User: A tyrosine sits on a strand at the heart of this site, on a bacterial transposase IS200-like domain-containing protein.

The target is: MARPLRLEYENAVYHVTSRGNSGTEIFIEDVDREHFLEVLANAIDRFGWICHAYCLMATHYHILIETSEPNLSRGMRHLNGVYTQWFNRQHARFGHLVQGRFKSILVEKESYLLELAHYIVINPVR

The starting 63-residue minibinder is: QEKPMVGFFPTKEPDGRYRIAEIFDEGDDEVSIRVTEKSFDTREEALEYVRENYGLPPAFRLR

In silico complex, binder last:
């Protein structure tokens, strides 16, 4: 039948992860991270989001997003699409930069902030 | 001399105050975390500090 639908809620907090295709770096230079944050800021304003945290690693990013409307997927499509278009122009690339389906986990604000810290700190490069 | 911050998250300390954990890229998929000495009464104040002190656009709004 249909693919499983992503549940989206108003006034919810999500830990969202997007990853580059095939291990591709999505942030190569400092200007890439700076521009990503500009695009994210526009998404926050456009979709009524609050960003509680972010971490921009070379091949993937984590963001902790609170939504006021059930619009996570629409906002993520905007964020990833606009950033990809810029990145491709900036780096003379074509095609998709990030995997098409982002990962999202519905979280409780206070407990997940502690877990995010643990994930980053206790999972160093082997 | 100073590495760029690649991320942040607010943390709540046992004393009930909030601080910012700053995340720095150490290369080779390693990060380091530095918790600010400055603390705040509320999460919103801590996030406002981030917006003002790390050059984030105004749309990173706190309530």
């Amino acid at each position: 039948m249909a693919r499983p639908l992503r549940l989206e809620y108003e006034n919810a907090v999500y830990h969202v992860t997007s990853r580059g295709n095939s291990g591709t770096e999505i942030f190569i230079e400092d200007v890439d991270r700076e521009h990503f944050l500009e695009v994210l800021a526009n998404a926050i304003d456009r979709f009524g989001w609050i960003c509680h945290a972010y971490c921009l690693m070379a091949t993937h990013y984590h963001i902790l997003i609170e939504t006021s409307e059930p619009n996570l997927s629409r906002g993520m499509r905007h964020l990833n699409g606009v950033y990809t278009q810029w990145f491709n122009r900036q780096h003379a690339r074509f095609g998709h930069l990030v995997q098409g389906r982002f990962k999202s986990i519905l979280v409780e604000k206070e407990s997940y902030l502690l877990e995010l810290a643990h994930y980053i700190v206790i999972n160093p490069v082997r | 001399q100073e590495k760029p911050m690649v991320g942040f998250f607010p943390t709540k300390e046992p004393d009930g105050r909030y601080r910012i954990a700053e995340i720095f890229d150490e290369g080779d998929d390693e990060v380091s975390i530095r918790v600010t000495e400055k603390s705040f009464d509320t999460r919103e104040e801590a996030l406002e500090y981030v917006r003002e002190n790390y050059g984030l656009p105004p749309a990173f709004r706190l309530r």

How do they meet?

Expert: That tyrosine, target Tyr54, and nearby Leu56 form backbone hydrogen bonds with binder Phe8 and Val6, pairing strand with strand. Every structure and binding effect here is predicted; none is measured. Each design edits the incumbent, the best binder so far, and is compared with it.

User: Binder loop residue Asp29 grazes target Met57. Is D29Y a gain or a loss for binding?

Expert: A predicted loss, so the incumbent stays. No reliable pose emerges, and that faint contact doesn't explain why.

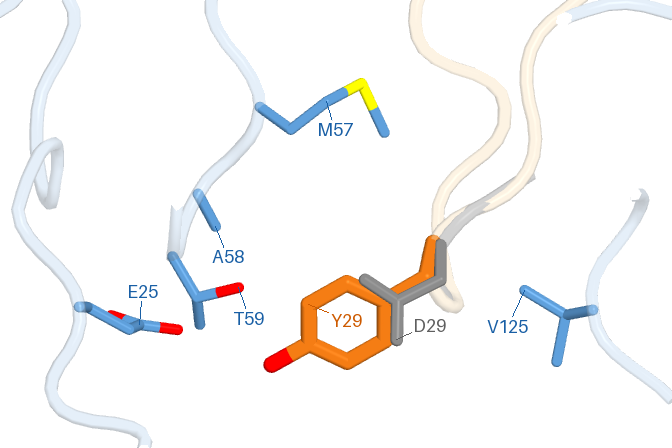
D29Y overlaid on the earlier pose near target Met57 and Thr59, with the old side chain gray, the new orange and target residues blue. In every panel, a dashed line is a polar contact in that particular model; the text counts only contacts that most of the models share.

User: In the binder's loops, Asp28 has no lasting contact and Ala59 rests on target Ala41. Suppose D28N and A59N are introduced. What happens?

Expert: Binding is expected to improve, making this the incumbent. Asn59 keeps target Ala41 and hydrogen-bonds to Asn42, while binder Arg61 and Arg63 gain backbone bonds to target Cys51. Better anchoring of the tail may help, though neither edit is isolated.

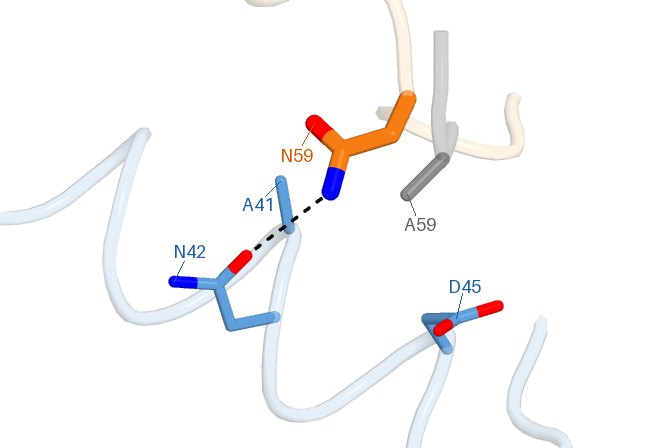
A59N beside target Ala41, Asn42 and Asp45.

User: Binder Val6 touches target Arg33 besides pairing with Leu56. Binder loop residue Phe60 nestles among target Leu37, Leu40, Ala41, Ile44, Cys51 and Tyr54. What happens to affinity with V6F and F60L?

Expert: Predicted affinity falls sharply, with no dependable pose. A ring might crowd the paired strands, and leucine might underfill the hydrophobic pocket; either could be responsible.

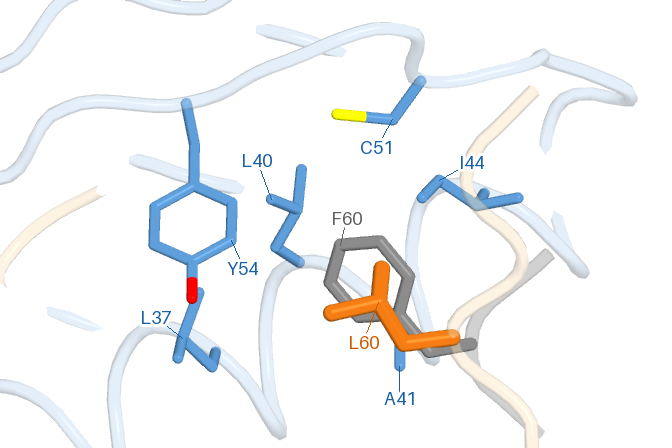
F60L among target Leu37, Leu40, Ile44 and Tyr54.

User: Binder tail residue Arg61 lies against target Ile44 and bonds to Cys51. Indicate whether V6F with R61D raises, lowers or preserves binding.

Expert: It greatly lowers predicted binding, leaving the pose uncertain. The recurring V6F is suspect, though aspartate also lacks arginine's long stalk for packing.

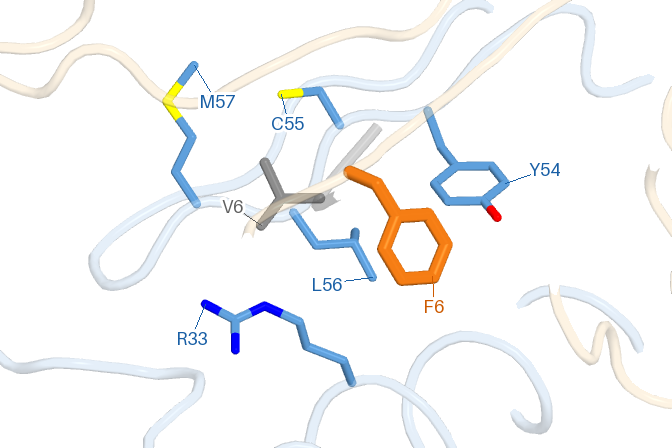
V6F near target Arg33 and Leu56.

User: Ile33, on the binder's third strand, contacts target Val121. Do V6Y and I33W weaken or strengthen binding?

Expert: They weaken it severely in the prediction, and no convincing complex forms. Both put large aromatics where compact side chains sit, so crowding is plausible at either.

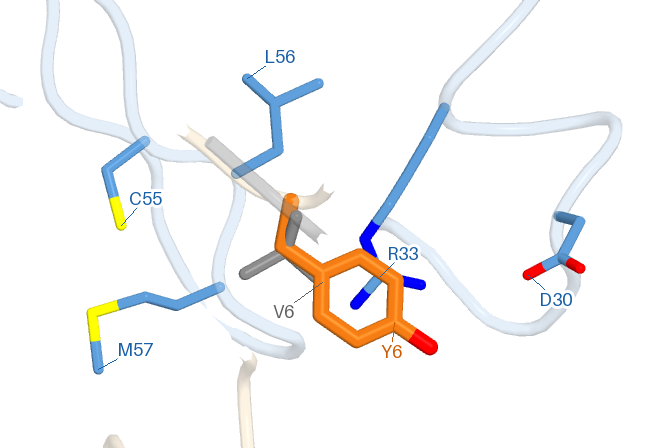
V6Y near target Asp30, Arg33 and Leu56.

User: On that same strand, Val31 leans on target Met57. Is V31P a gain or a loss, in your view?

Expert: A computed gain, and the new incumbent. Pro31 touches target Met57 and Ile120. Binder Asp25 gains target Met57 and a hydrogen bond to the Ala58 backbone, and binder Val6 now packs against target Leu56. Proline's ring may hold this end of the strand in a favorable shape.

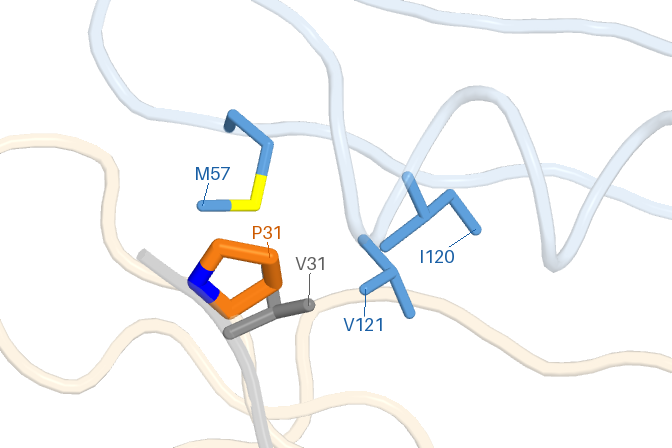
V31P with target Met57, Ile120 and Val121.

User: Suppose V6F comes alone, replacing the valine against target Arg33 and Leu56. What happens to binding?

Expert: It is predicted to weaken drastically, with no trustworthy pose. This edit suffices for a large loss, probably because the ring cannot fit while the backbones stay paired.

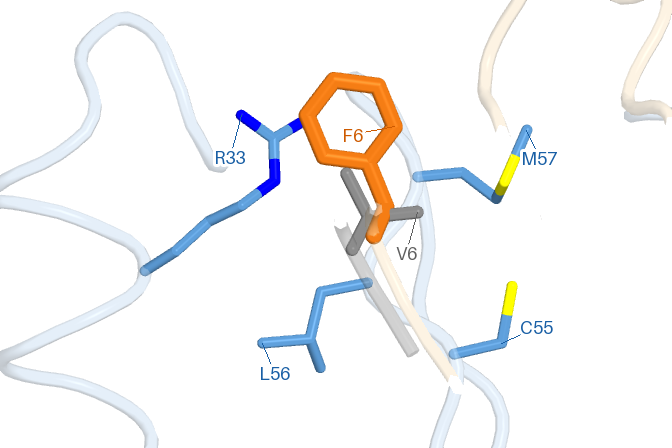
V6F beside target Arg33, Cys55 and Leu56.

User: Binder Phe8 lies over target Ala53 and Tyr54. What happens to affinity with F8M?

Expert: Modelled affinity rises, and Met8 is carried forward. It keeps the packing and backbone bond with target Tyr54, while binder Leu62 gains target Ala53 and Tyr54. A flexible side chain may let the tail settle closer, although binder Asp25 loses its salt bridge to target Arg33.

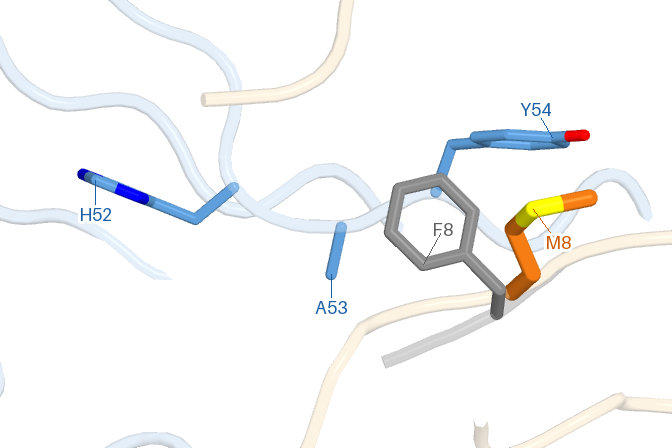
F8M alongside target His52, Ala53 and Tyr54.

User: Binder Gly7, in the paired strand, skims target Tyr54 and Cys55; binder loop residue Pro57 meets target Leu37 and Glu38. Do G7L and P57K raise, lower or preserve binding?

Expert: They lower predicted binding steeply, and the binder has no clear placement. Leucine may wedge the strands apart, or losing proline may loosen the loop.

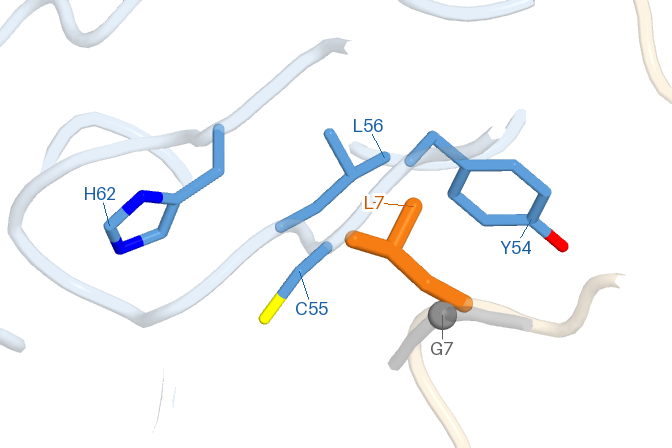
G7L overlaid on the earlier pose near target Tyr54, Cys55 and Leu56.

User: Ile23, on the binder's second strand, touches target Cys55, and binder Leu62 spans target Cys51 through Tyr54. Do I23V and L62I weaken or strengthen binding?

Expert: They weaken computed binding greatly. Val23 still reaches target Cys55, but Ile62 loses target Cys51 and Ala53. Branching nearer the backbone may suit this spot poorly, though I23V could contribute.

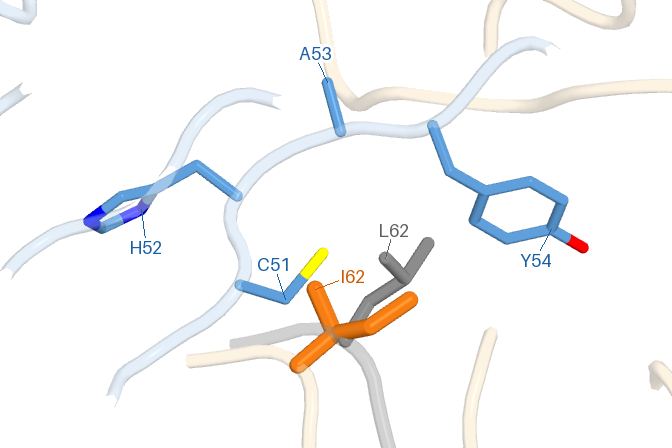
L62I against target Cys51 through Tyr54.

User: Binder strand residue Pro10 brushes target His52 and Leu113, and binder Glu30 brushes target Met57. Are P10I and E30K a gain or a loss?

Expert: A predicted gain, giving a new incumbent. Both new side chains remain marginal, but binder Thr11 gains target Ala117, and binder Arg43 forms a salt bridge with target Glu110, despite nearing the like-charged Lys109. The benefit seems indirect and can't be assigned to either edit.

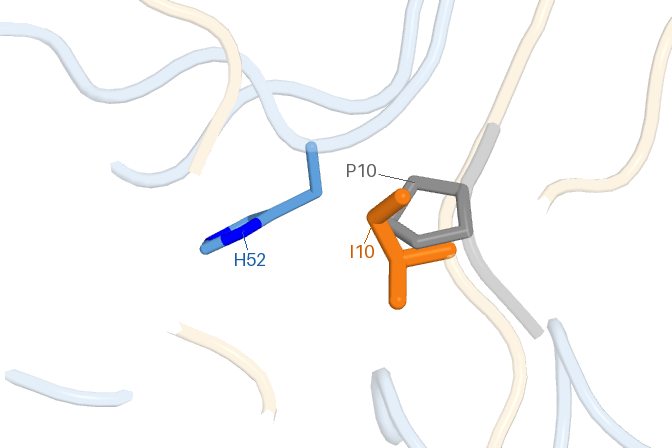
P10I near target His52.

User: Binder Asp25, on the second strand, touches target Met57 and bonds to the Ala58 backbone. Suppose D25E is introduced. What follows?

Expert: Little change is expected, so the incumbent stays. The longer Glu25 keeps those contacts and adds a salt bridge to target Arg33. Binder Val6 loses its packing against target Leu56, perhaps offsetting that.

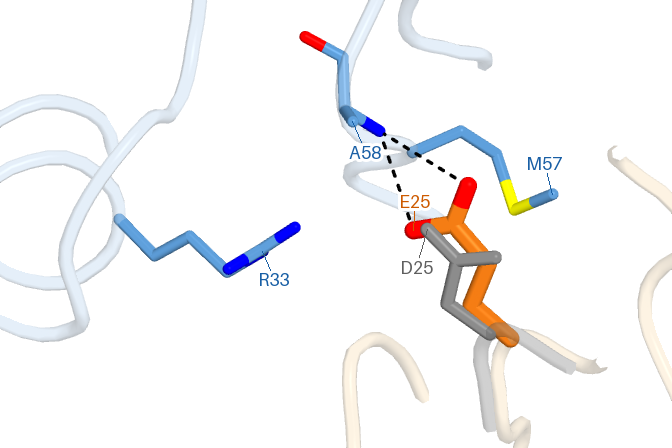
D25E with target Arg33, Met57 and Ala58.

User: Binder Asn59 sits on target Ala41 and bonds to Asn42. What happens to affinity with N59Y?

Expert: Predicted affinity falls. Tyr59 keeps the packing but loses the hydrogen bond, and binder Ile33 slips off target Leu116 and Ile120. A small amide seems better matched to this polar rim.

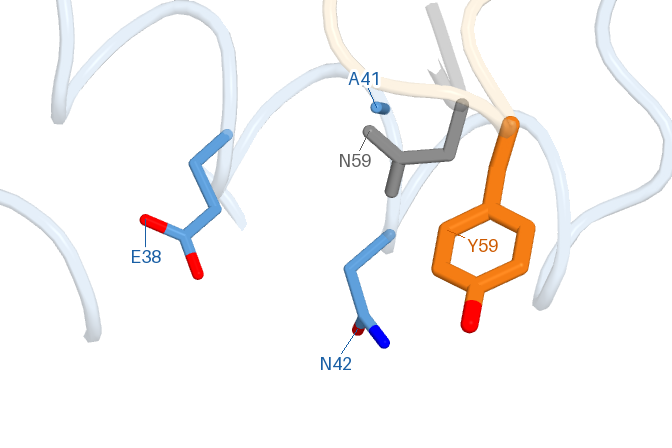
N59Y by target Glu38, Ala41 and Asn42.

User: Binder Met8 pairs with target Tyr54, and binder strand residue Val35 just reaches target Ala117. Indicate whether M8F with V35I raises, lowers or preserves binding.

Expert: It lowers modelled binding. Phe8 keeps the pairing, but the pose shifts, Ile35 finds no stable partner, and binder Phe9 loses target Ala53 and Leu113. This fits the earlier preference for methionine without isolating it.

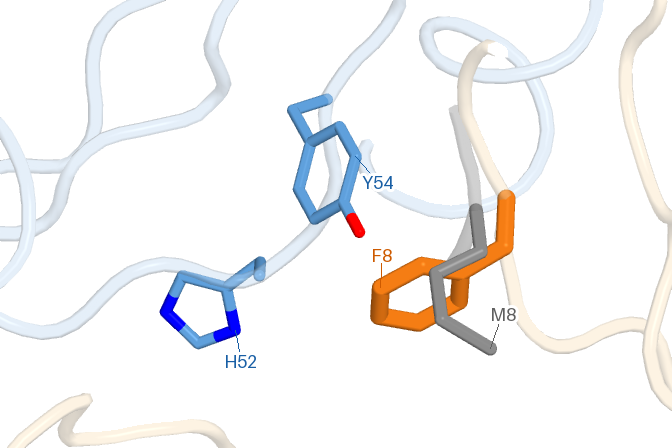
M8F next to target His52 and Tyr54.

User: Binder loop residue Pro4 grazes target Asp30. Does P4I weaken or strengthen binding?

Expert: Neither; predicted binding is steady, and the incumbent stands. Ile4 is equally peripheral, so its hydrophobic surface probably has little to bury against.

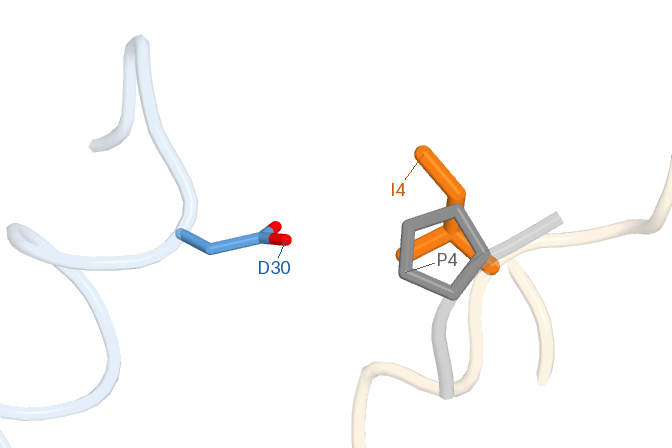
P4I near target Asp30.

User: In the binder's sheet, Ala21 has no lasting target contact and Arg34 skims target Arg126. Are A21G and R34E a gain or a loss?

Expert: A computed loss. Despite its opposite charge, Glu34 forms no stable contact with target Arg126, and binder Phe9, Thr11 and Ile33 each lose a helix contact. Glycine might loosen the sheet, but the cause is unresolved.

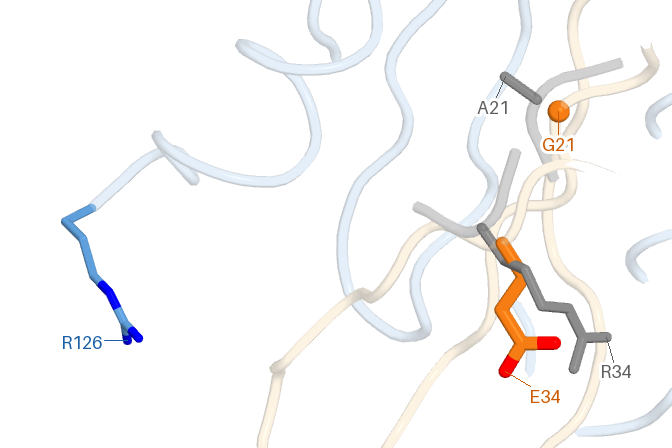
R34E and A21G with target Arg126.

User: Binder Ile33 rests on target Leu116 and Ile120, with binder Val35 just reaching target Ala117. Suppose I33V and V35I are introduced. What happens?

Expert: Predicted binding hardly changes, and neither edit is kept. Val33 touches target Ala117 and Ile120, and Ile35 settles onto that alanine. Shrinking one side chain while enlarging the other may simply redistribute the packing.

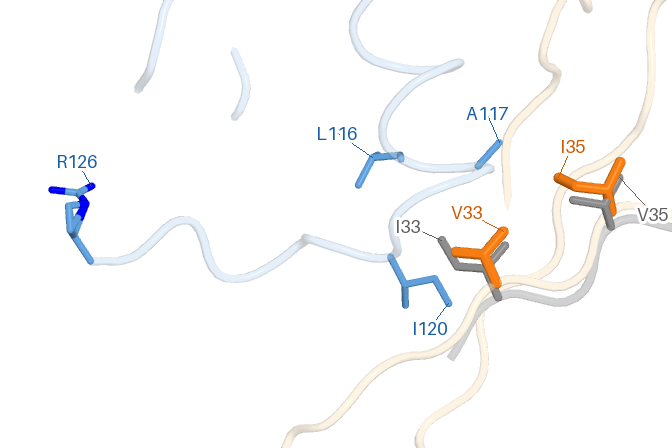
I33V and V35I near target Leu116, Ala117 and Ile120.

User: Binder Gly7 lies lightly against target Tyr54 and Cys55. What happens to affinity with G7K?

Expert: Computed affinity plunges, with no credible pose. As in the design containing G7L, there is probably no room for a large side chain where the strands meet.

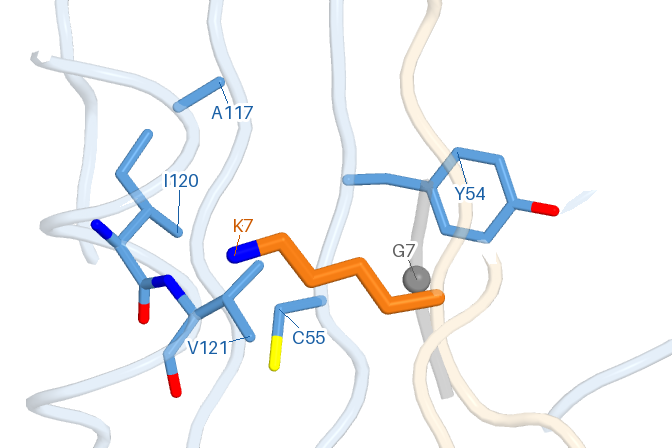
G7K among target Tyr54, Cys55, Ala117 and Ile120.

User: Binder Leu62 now covers target Cys51, His52 and Ala53. Does L62N raise, lower or preserve binding?

Expert: It lowers predicted binding greatly. The pose shifts, and Asn62 merely grazes target Ile50. A polar amide apparently cannot replace leucine's hydrophobic packing.

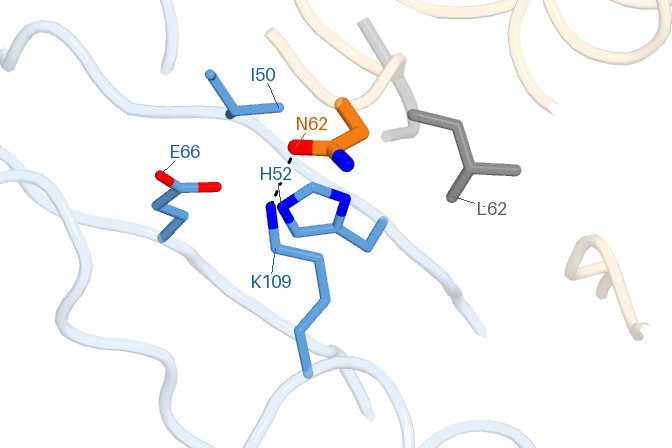
L62N near target Ile50 and His52, with the old binder overlaid on the new pose.

User: Which design is best overall?

Expert: The incumbent carrying F8M, P10I, D28N, E30K, V31P and A59N, which has a confidently modelled interface and is predicted to bind far better than the start.

Its sequence is: QEKPMVGMFITKEPDGRYRIAEIFDEGNDKPSIRVTEKSFDTREEALEYVRENYGLPPNFRLR

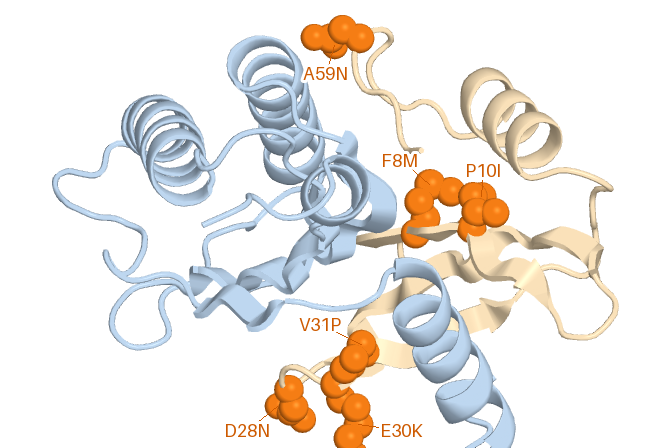
The final complex, with the target pale blue, the binder pale orange and side chains that differ from the start as orange spheres.

User: What does this target want from a binder?

Expert: The predictions favor a strand paired with target Tyr54 and Leu56, carrying compact Val6, tiny Gly7 and flexible Met8. Hydrophobic packing flanks it: binder Phe9 and Ile33 meet the target helix spanning Leu113 to Ile120, binder Phe60 fills the pocket between target Leu37, Ile44 and Tyr54, and binder Leu62 covers target Cys51 through Ala53. At the edges, they favor binder Pro31 against target Met57, binder Asn59 bonding to target Asn42, and either acidic side chain at binder position 25. Binder Asp29, which ends up bonding to target Thr59, fares better than tyrosine.

They argue against aromatics at binder position 6, large side chains at 7, tyrosine at 59, and asparagine, or possibly even isoleucine, at 62.